# Side-chain swaps in a minibinder against a bacterial cupin protein

The starting design is a 94-residue helical minibinder that sits across loops and strands of its target, a bacterial cupin type-2 domain-containing protein.

Target sequence: MSERDLDSLLAANALAAGENFKVVTLGQTREVSHHVVQIRDREAPHIHKDHDVTVVILRGQGYLMWEKERMDLFAGDILFIPRGAAHYFINTHSGPTVALAIYSPPFDGKDTIPVEQP

Starting binder: GRVLSYEEVEREFLGMSPEEQLAFMREAAVEVSELSTRQLEIYDKFFHDWGVEKFRDSDAFAEEIGQPELVQPLQLAHQNLMGRILAVLDRRAQ

The two are predicted to dock like this:
């Protein structure tokens, strides 16, 4: 992916005051959807009930807690989060961390369920 | 500042329309750093409980509110607010 394309997308979709994260949909089919996600601070613990997610870190860094395991993530890292897996990301970059997120089946905004942190 | 109890937050929030709930969560996310730690702890508990209840069956929630197009915005606003609350609580706990 060209940085010119990513830089333009990010400039057009800058995080506003009070926004911790922002999702920009790149496209979808019946089988998958592709998104660019920015995260400023951190996520609350959650699962995706009915969707698998592939994440590619494009810019920035942080760590993912996944089923109580810590995974340090940097630009270029790729991971697969199956449905039902409890996870959350904590940004440690000085600006937002940016990721490509690929949902299968397509993201529908209906199955991100908060979970208690152990 | 005045700290609303869990029950007061619940009553006020559940009394809002879905559009008002969306606006409330978006505004609260802007204001979280101005809230007392006690208020944030109450928000954390309440909004966690609300999110679990509503998003465990999003089709049921869509039917409940009668505006299925609002489910995704509500879920995203909720996730945003929860992340902001936790980030502020983390910083204060150092």

Binder helix 5 makes most of the contacts, running from target Gly109 and Thr112, past the Gly18 to Phe21 stretch, to salt bridges with Asp41 and Arg42. Helix 3 rests on target Pro114 and Val115, helix 4 meets Lys110, and helix 2 touches Gly18.

Every structure and binding outcome here is a prediction, with no measurement behind it. Each step applies its swaps to the best design so far, called the reference.

## Step 1: Gln72Met and Gln75Phe

For binding to the target, this pair is predicted to be detrimental. On helix 5, binder Met72 extends the old Gly109 contact to target Phe107 and Asp108. Binder Phe75 packs against target Phe107, Gly109 and Thr112, but lacks glutamine's hydrogen bond to the Thr112 backbone. Greasier side chains may suit this largely polar loop poorly. The start remains the reference.

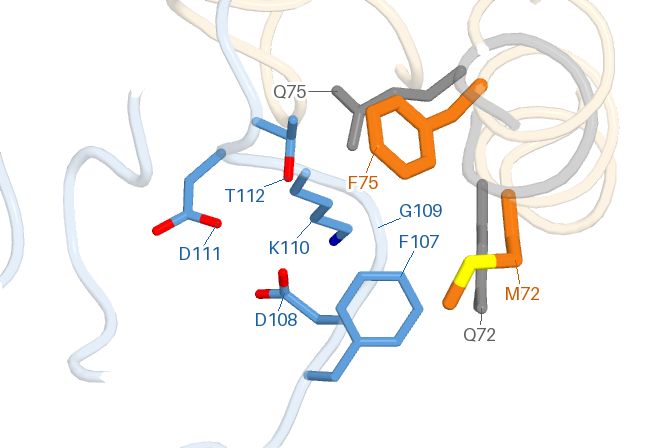
Gln72Met and Gln75Phe beside target Phe107 to Thr112, with old side chains gray, new ones orange and target residues blue. Throughout, dashed lines are the polar contacts of just the one model drawn; the description keeps to bonds found in a majority of the models.

## Step 2: His48Tyr and Phe55Leu

In silico, this variant's affinity is on par with the reference. On helix 3, binder Tyr48 keeps histidine's contacts with target Pro114 and Val115 and adds a hydrogen bond to the Glu116 backbone. Binder position 55 stays marginal. A few contacts appear elsewhere, while binder Ser58 loses its bond to target Lys110, so gains and losses may cancel. Neither swap is kept.

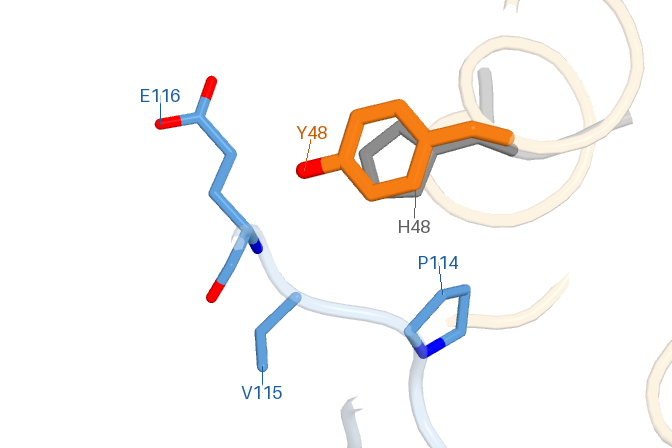
His48Tyr beside target Pro114, Val115 and Glu116.

## Step 3: Ala29Thr and Val30Asn

With these helix 2 swaps, the binder is expected to hold the target more loosely. Binder position 29 only grazes target Gly18 either way, while Asn30 gives up valine's packing there. Binder Asn80 also loses its bond to the target Gly18 backbone and its contact with Glu19, suggesting that this loop seats less well. Both swaps are dropped.

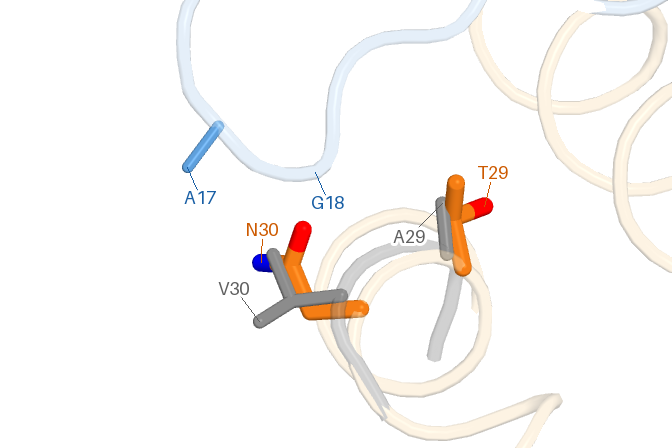
Ala29Thr and Val30Asn near target Ala17 and Gly18.

## Step 4: Phe55Leu, Arg56Phe and Asp59Ala

Predicted binding goes down sharply with this trio, and the reference stands. The original residues, on binder helices 3 and 4, only brush the target around Lys49, Lys110 and Ile113. The variant cannot be placed reliably, and those faint contacts do not explain so large a loss.

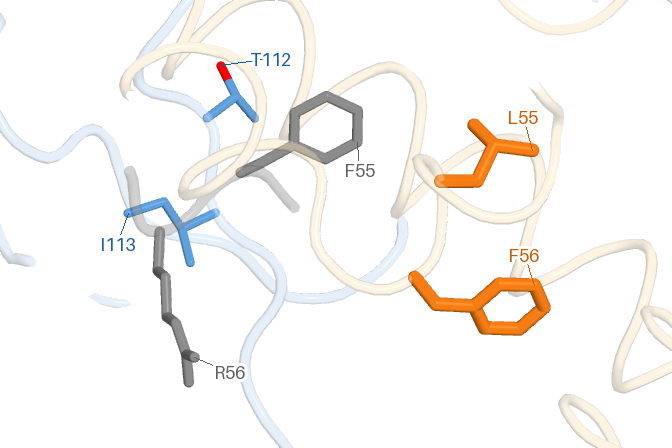
Phe55Leu and Arg56Phe overlaid on the earlier design's pose, near target Thr112 and Ile113.

## Step 5: Arg84Lys, Asp90Met and Arg91Met

For modelled binding, these helix 5 swaps are strongly detrimental. In the reference, binder Arg84 pairs with target Asp41 and binder Asp90 with target Arg42, while binder Arg91 is peripheral. Methionine cannot form a salt bridge, and lysine lacks arginine's broad hydrogen-bonding head. Disrupted charge pairing is a plausible cause, though there is no dependable pose to check. The set is discarded.

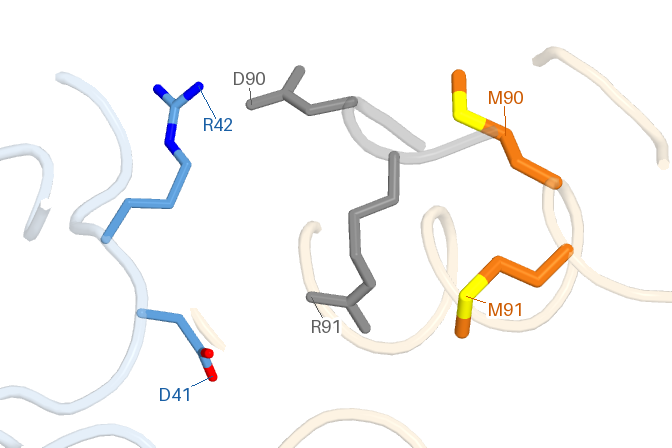
Asp90Met and Arg91Met laid onto the earlier design's pose, beside target Asp41 and Arg42.

## Step 6: His48Trp, Asn80Val and Met82Ala

Computed affinity declines steeply relative to the reference, which stays. Binder Asn80 normally hydrogen-bonds to the backbone of target Gly18, Asn20 and Phe21, something valine's side chain cannot do. Binder Trp48 also adds bulk where histidine meets target Pro114, and Ala82 shortens a residue that hardly reaches target Ala44. The missing amide is a suspect, but the variant's placement is uncertain and no swap is isolated.

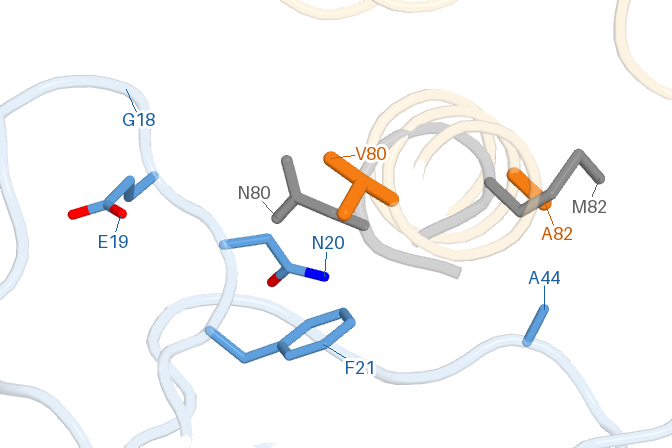
Asn80Val and Met82Ala with target Gly18 to Phe21 and Ala44.

## Step 7: Phe55Ile, Asn80Trp and Arg84Ser

This variant is predicted to bind far more loosely and is set aside. Along with changing marginal binder position 55, it replaces the compact Asn80 amide with a large ring and removes the charge that pairs with target Asp41. No convincing pose emerges, perhaps because two neighbouring polar anchors go at once.

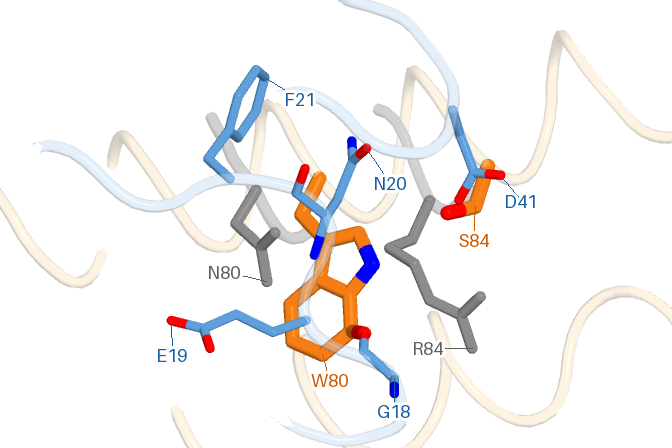
Asn80Trp and Arg84Ser with target Gly18 to Phe21 and Asp41.

## Step 8: Ser58Arg, Gln79Glu and Ala87Lys

Modelled binding drops a long way, so nothing carries forward. In the reference, binder Ser58 bonds to the target Lys110 backbone, Gln79 lies against target Phe21 and Thr112, and Ala87 touches target Asp41. All three become charged. Arginine may crowd the target lysine, and glutamate may be costly to bury, but without a trustworthy pose these are guesses.

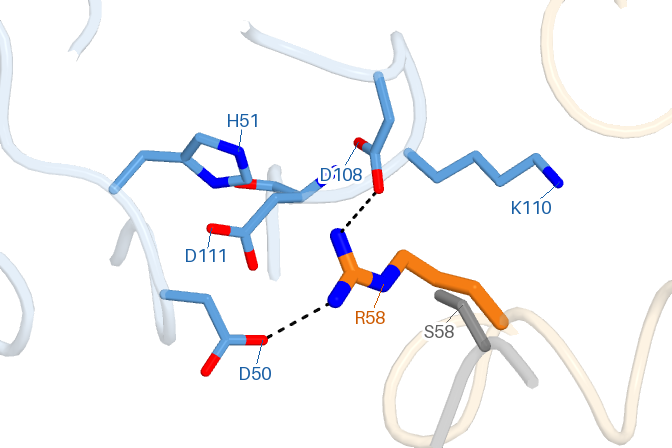
Ser58Arg with target Asp50, His51, Asp108, Lys110 and Asp111.

## Step 9: Ala29Ile and Gln75Phe

For predicted binding, this pair is severely detrimental and is not kept. Binder Ile29 adds bulk where alanine skims target Gly18, and Phe75 replaces the glutamine bonded to target Thr112. The complex has no well-defined arrangement. Both variants carrying Phe75 lose ground, which casts suspicion on the ring, although it is never tested alone.

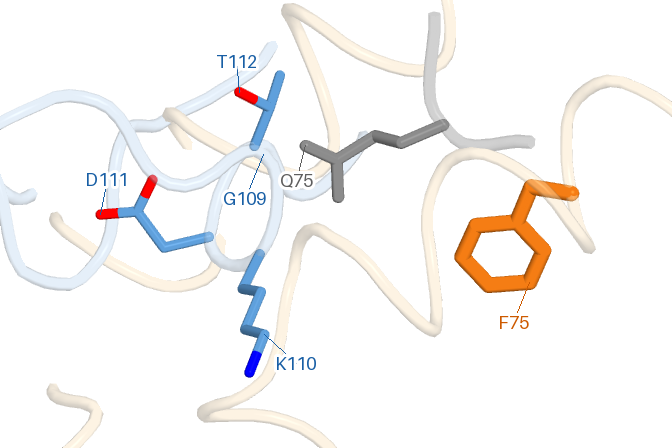
Gln75Phe superimposed on the earlier design's pose, beside target Gly109 to Thr112.

## Step 10: Gly83Ile and Leu86Phe

In silico, affinity falls far below the reference. On helix 5, binder Gly83 faces target Asn20, Arg42 and Ala44 with little contact, and binder Leu86 rests on the latter two. Larger side chains might prop the helix away from this surface, though the variant gives no reliable geometry. The start is still the reference.

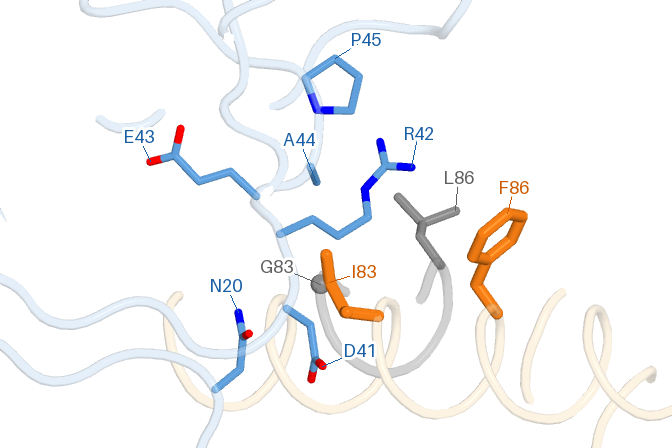
Gly83Ile and Leu86Phe with target Asn20 and Asp41 to Pro45.

## Step 11: Leu76Met and Asp90Glu

With these helix 5 swaps, the binder is predicted to grip the target more tightly. Binder Met76 lies against target Phe21, as leucine does. Binder Glu90 keeps the salt bridge to target Arg42 and now packs against it too. Elsewhere, the binder Arg56 backbone bonds to target Lys49, and binder Val71 meets target Lys110.

Both swaps preserve the chemistry while adding reach and flexibility, which may improve the fit, though their contributions cannot be separated. This variant becomes the reference.

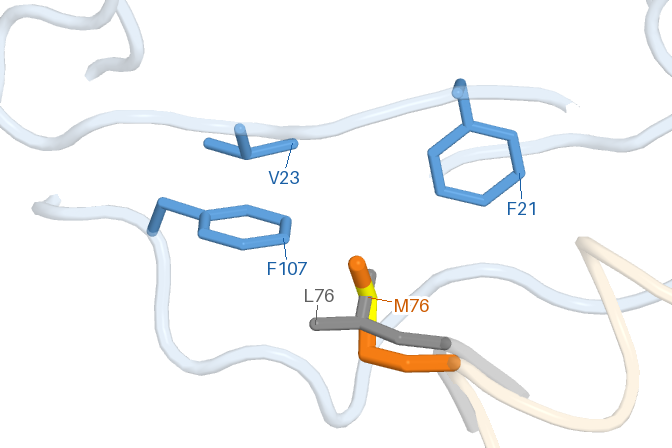
Leu76Met with target Phe21, Val23 and Phe107.

## Step 12: Phe55Asn, Arg56Met and Gln79Arg

Computed binding goes down heavily, and the reference is unchanged. Before the swaps, binder Phe55 packs against target Pro114, the Arg56 backbone bonds to target Lys49, and Gln79 sits on target Phe21 and Thr112. Losing the ring or forcing a long cation into the glutamine's place could each hurt. The variant docks too uncertainly to tell.

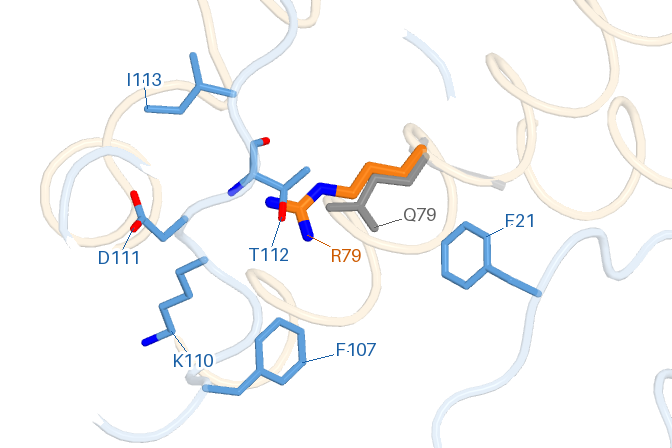
Gln79Arg mapped onto the earlier design's pose, with target Phe21, Phe107 and Lys110 to Ile113.

## Step 13: His48Phe, Arg56Gly and Ser58Gly

For binding to the target, this trio is predicted to be beneficial. Binder Phe48 covers target Pro114, Val115 and Glu116, without the hydrogen bond to Glu116 that histidine makes in the reference. Binder Gly56 loses the bond to target Lys49, while Gly58 holds target Lys110 backbone to backbone.

Nearby, binder Asp59 gains a salt bridge to target Lys110, and binder Gln72 reaches target Asp108. Binder Gln75 shifts from target Lys110 to Gly109 and loses its Thr112 backbone bond. The glycines may let this region settle differently, but no single swap earns the credit. All three join the reference.

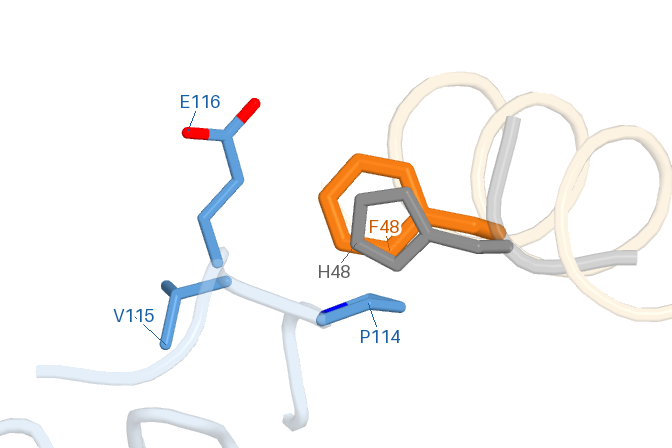
His48Phe beside target Pro114, Val115 and Glu116.

## Step 14: Pro73Asp, Leu74Phe and Ala87Arg

Modelled affinity is about level with the reference, so these helix 5 swaps are not adopted. Binder positions 73 and 74 make no lasting target contact before or after. Binder Arg87 touches target Asp41 without forming a salt bridge and loses alanine's Arg42 contact. Binder Gln75 gains hydrogen bonds to target Thr112 as binder Gln79 loses packing on target Glu43 and Ala44, possibly an even trade.

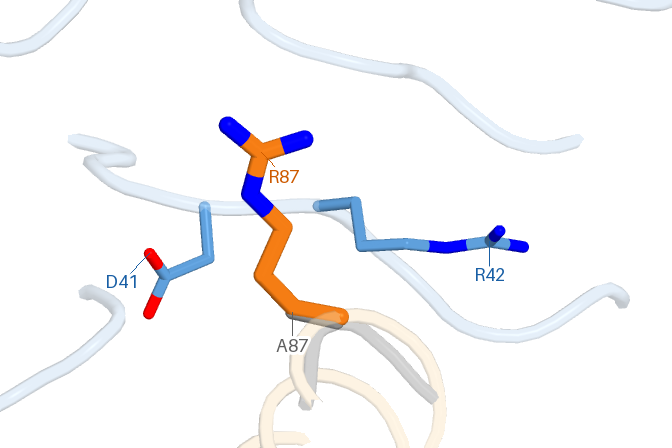
Ala87Arg beside target Asp41 and Arg42.

## Step 15: Asp57Trp, Gly58Trp and Ala87Glu

This variant is expected to bind much more loosely and is dropped. Binder Trp57, replacing a peripheral loop aspartate, finds no steady partner. Binder Trp58 packs against target Lys110 and Asp111 but lacks glycine's backbone bond, and binder Asp59 and Val71 both let go of Lys110. Binder Glu87 puts a negative charge beside target Asp41. Crowding and repulsion may both contribute.

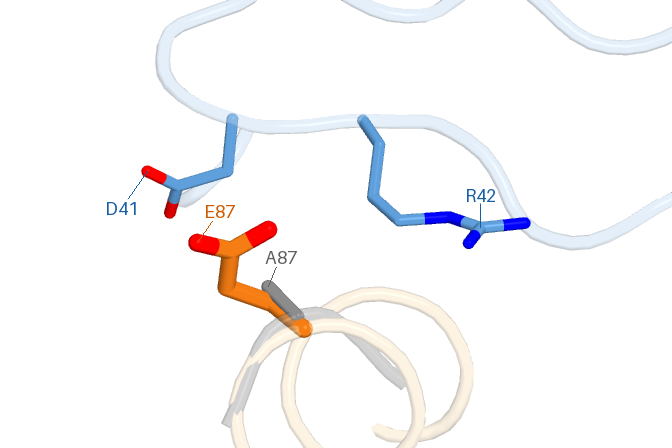
Ala87Glu beside target Asp41 and Arg42.

## Step 16: Val52Glu, Asp59Tyr and Gly83Glu

Predicted binding goes down by a wide margin, and the reference holds. Binder Glu52 largely loses valine's contact with target Pro114. Binder Tyr59 trades the salt bridge with target Lys110 for a hydrogen bond to Asp108, and the binder Gly58 backbone bond disappears. Binder Glu83, where glycine makes little contact, hydrogen-bonds to target Asn20 and the Ala44 backbone. The new bonds apparently cannot repay the lost contacts and the likely cost of burying a charge.

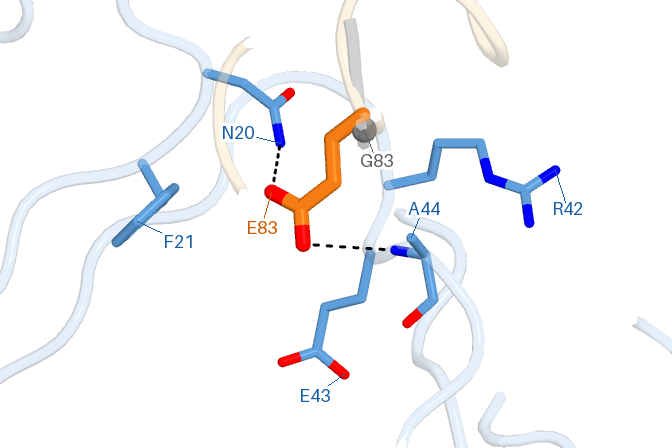
Gly83Glu with target Asn20, Phe21 and Arg42 to Ala44.

## The resulting design

The best design by predicted binding comes from step 13 and carries His48Phe, Arg56Gly, Ser58Gly, Leu76Met and Asp90Glu. It outranks the start, and its interface is modelled with confidence.

Final binder: GRVLSYEEVEREFLGMSPEEQLAFMREAAVEVSELSTRQLEIYDKFFFDWGVEKFGDGDAFAEEIGQPELVQPLQMAHQNLMGRILAVLERRAQ

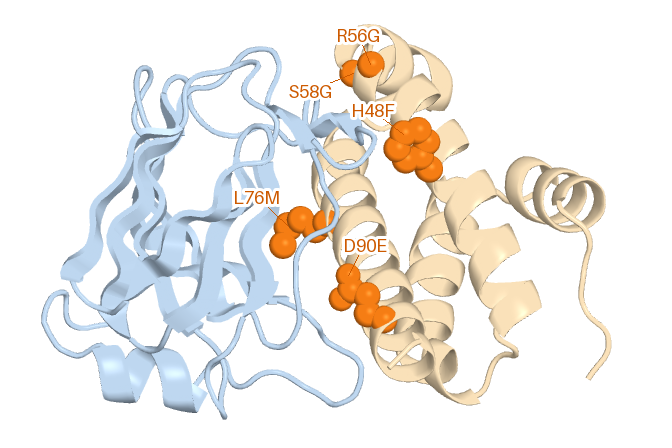
The final complex, with the target pale blue, the binder pale orange and side chains that differ from the start as orange spheres.

## What this target wants from a binder

Along helix 5, the predictions favor neutral amides in the middle and matched charges at the end. Binder Gln72 and Gln75 lie along target Phe107 to Thr112. Binder Gln79 hydrogen-bonds to target His46 and the Ala44 backbone, and binder Asn80 to the target Asn20 backbone, with both resting on target Phe21. Binder Arg84 and Glu90 pair with target Asp41 and Arg42, respectively. Nonpolar packing comes from binder Met76, now on target Val23, and binder Leu86 and Ala87 around target Arg42.

On helices 3 and 4, they favor an aromatic ring at binder position 48 and valine at 52 over target Pro114. A small residue at 58 and an acid at 59 engage the backbone and charge of target Lys110.

The predictions disfavor variants with bulk at binder positions 58 or 83, hydrophobic replacements at 75 or 80, charge at 52 or 79, an acid at 87, or broken salt bridges. Since every step combines swaps, these preferences are inferences from groups, and extra contacts alone are a poor guide to predicted affinity.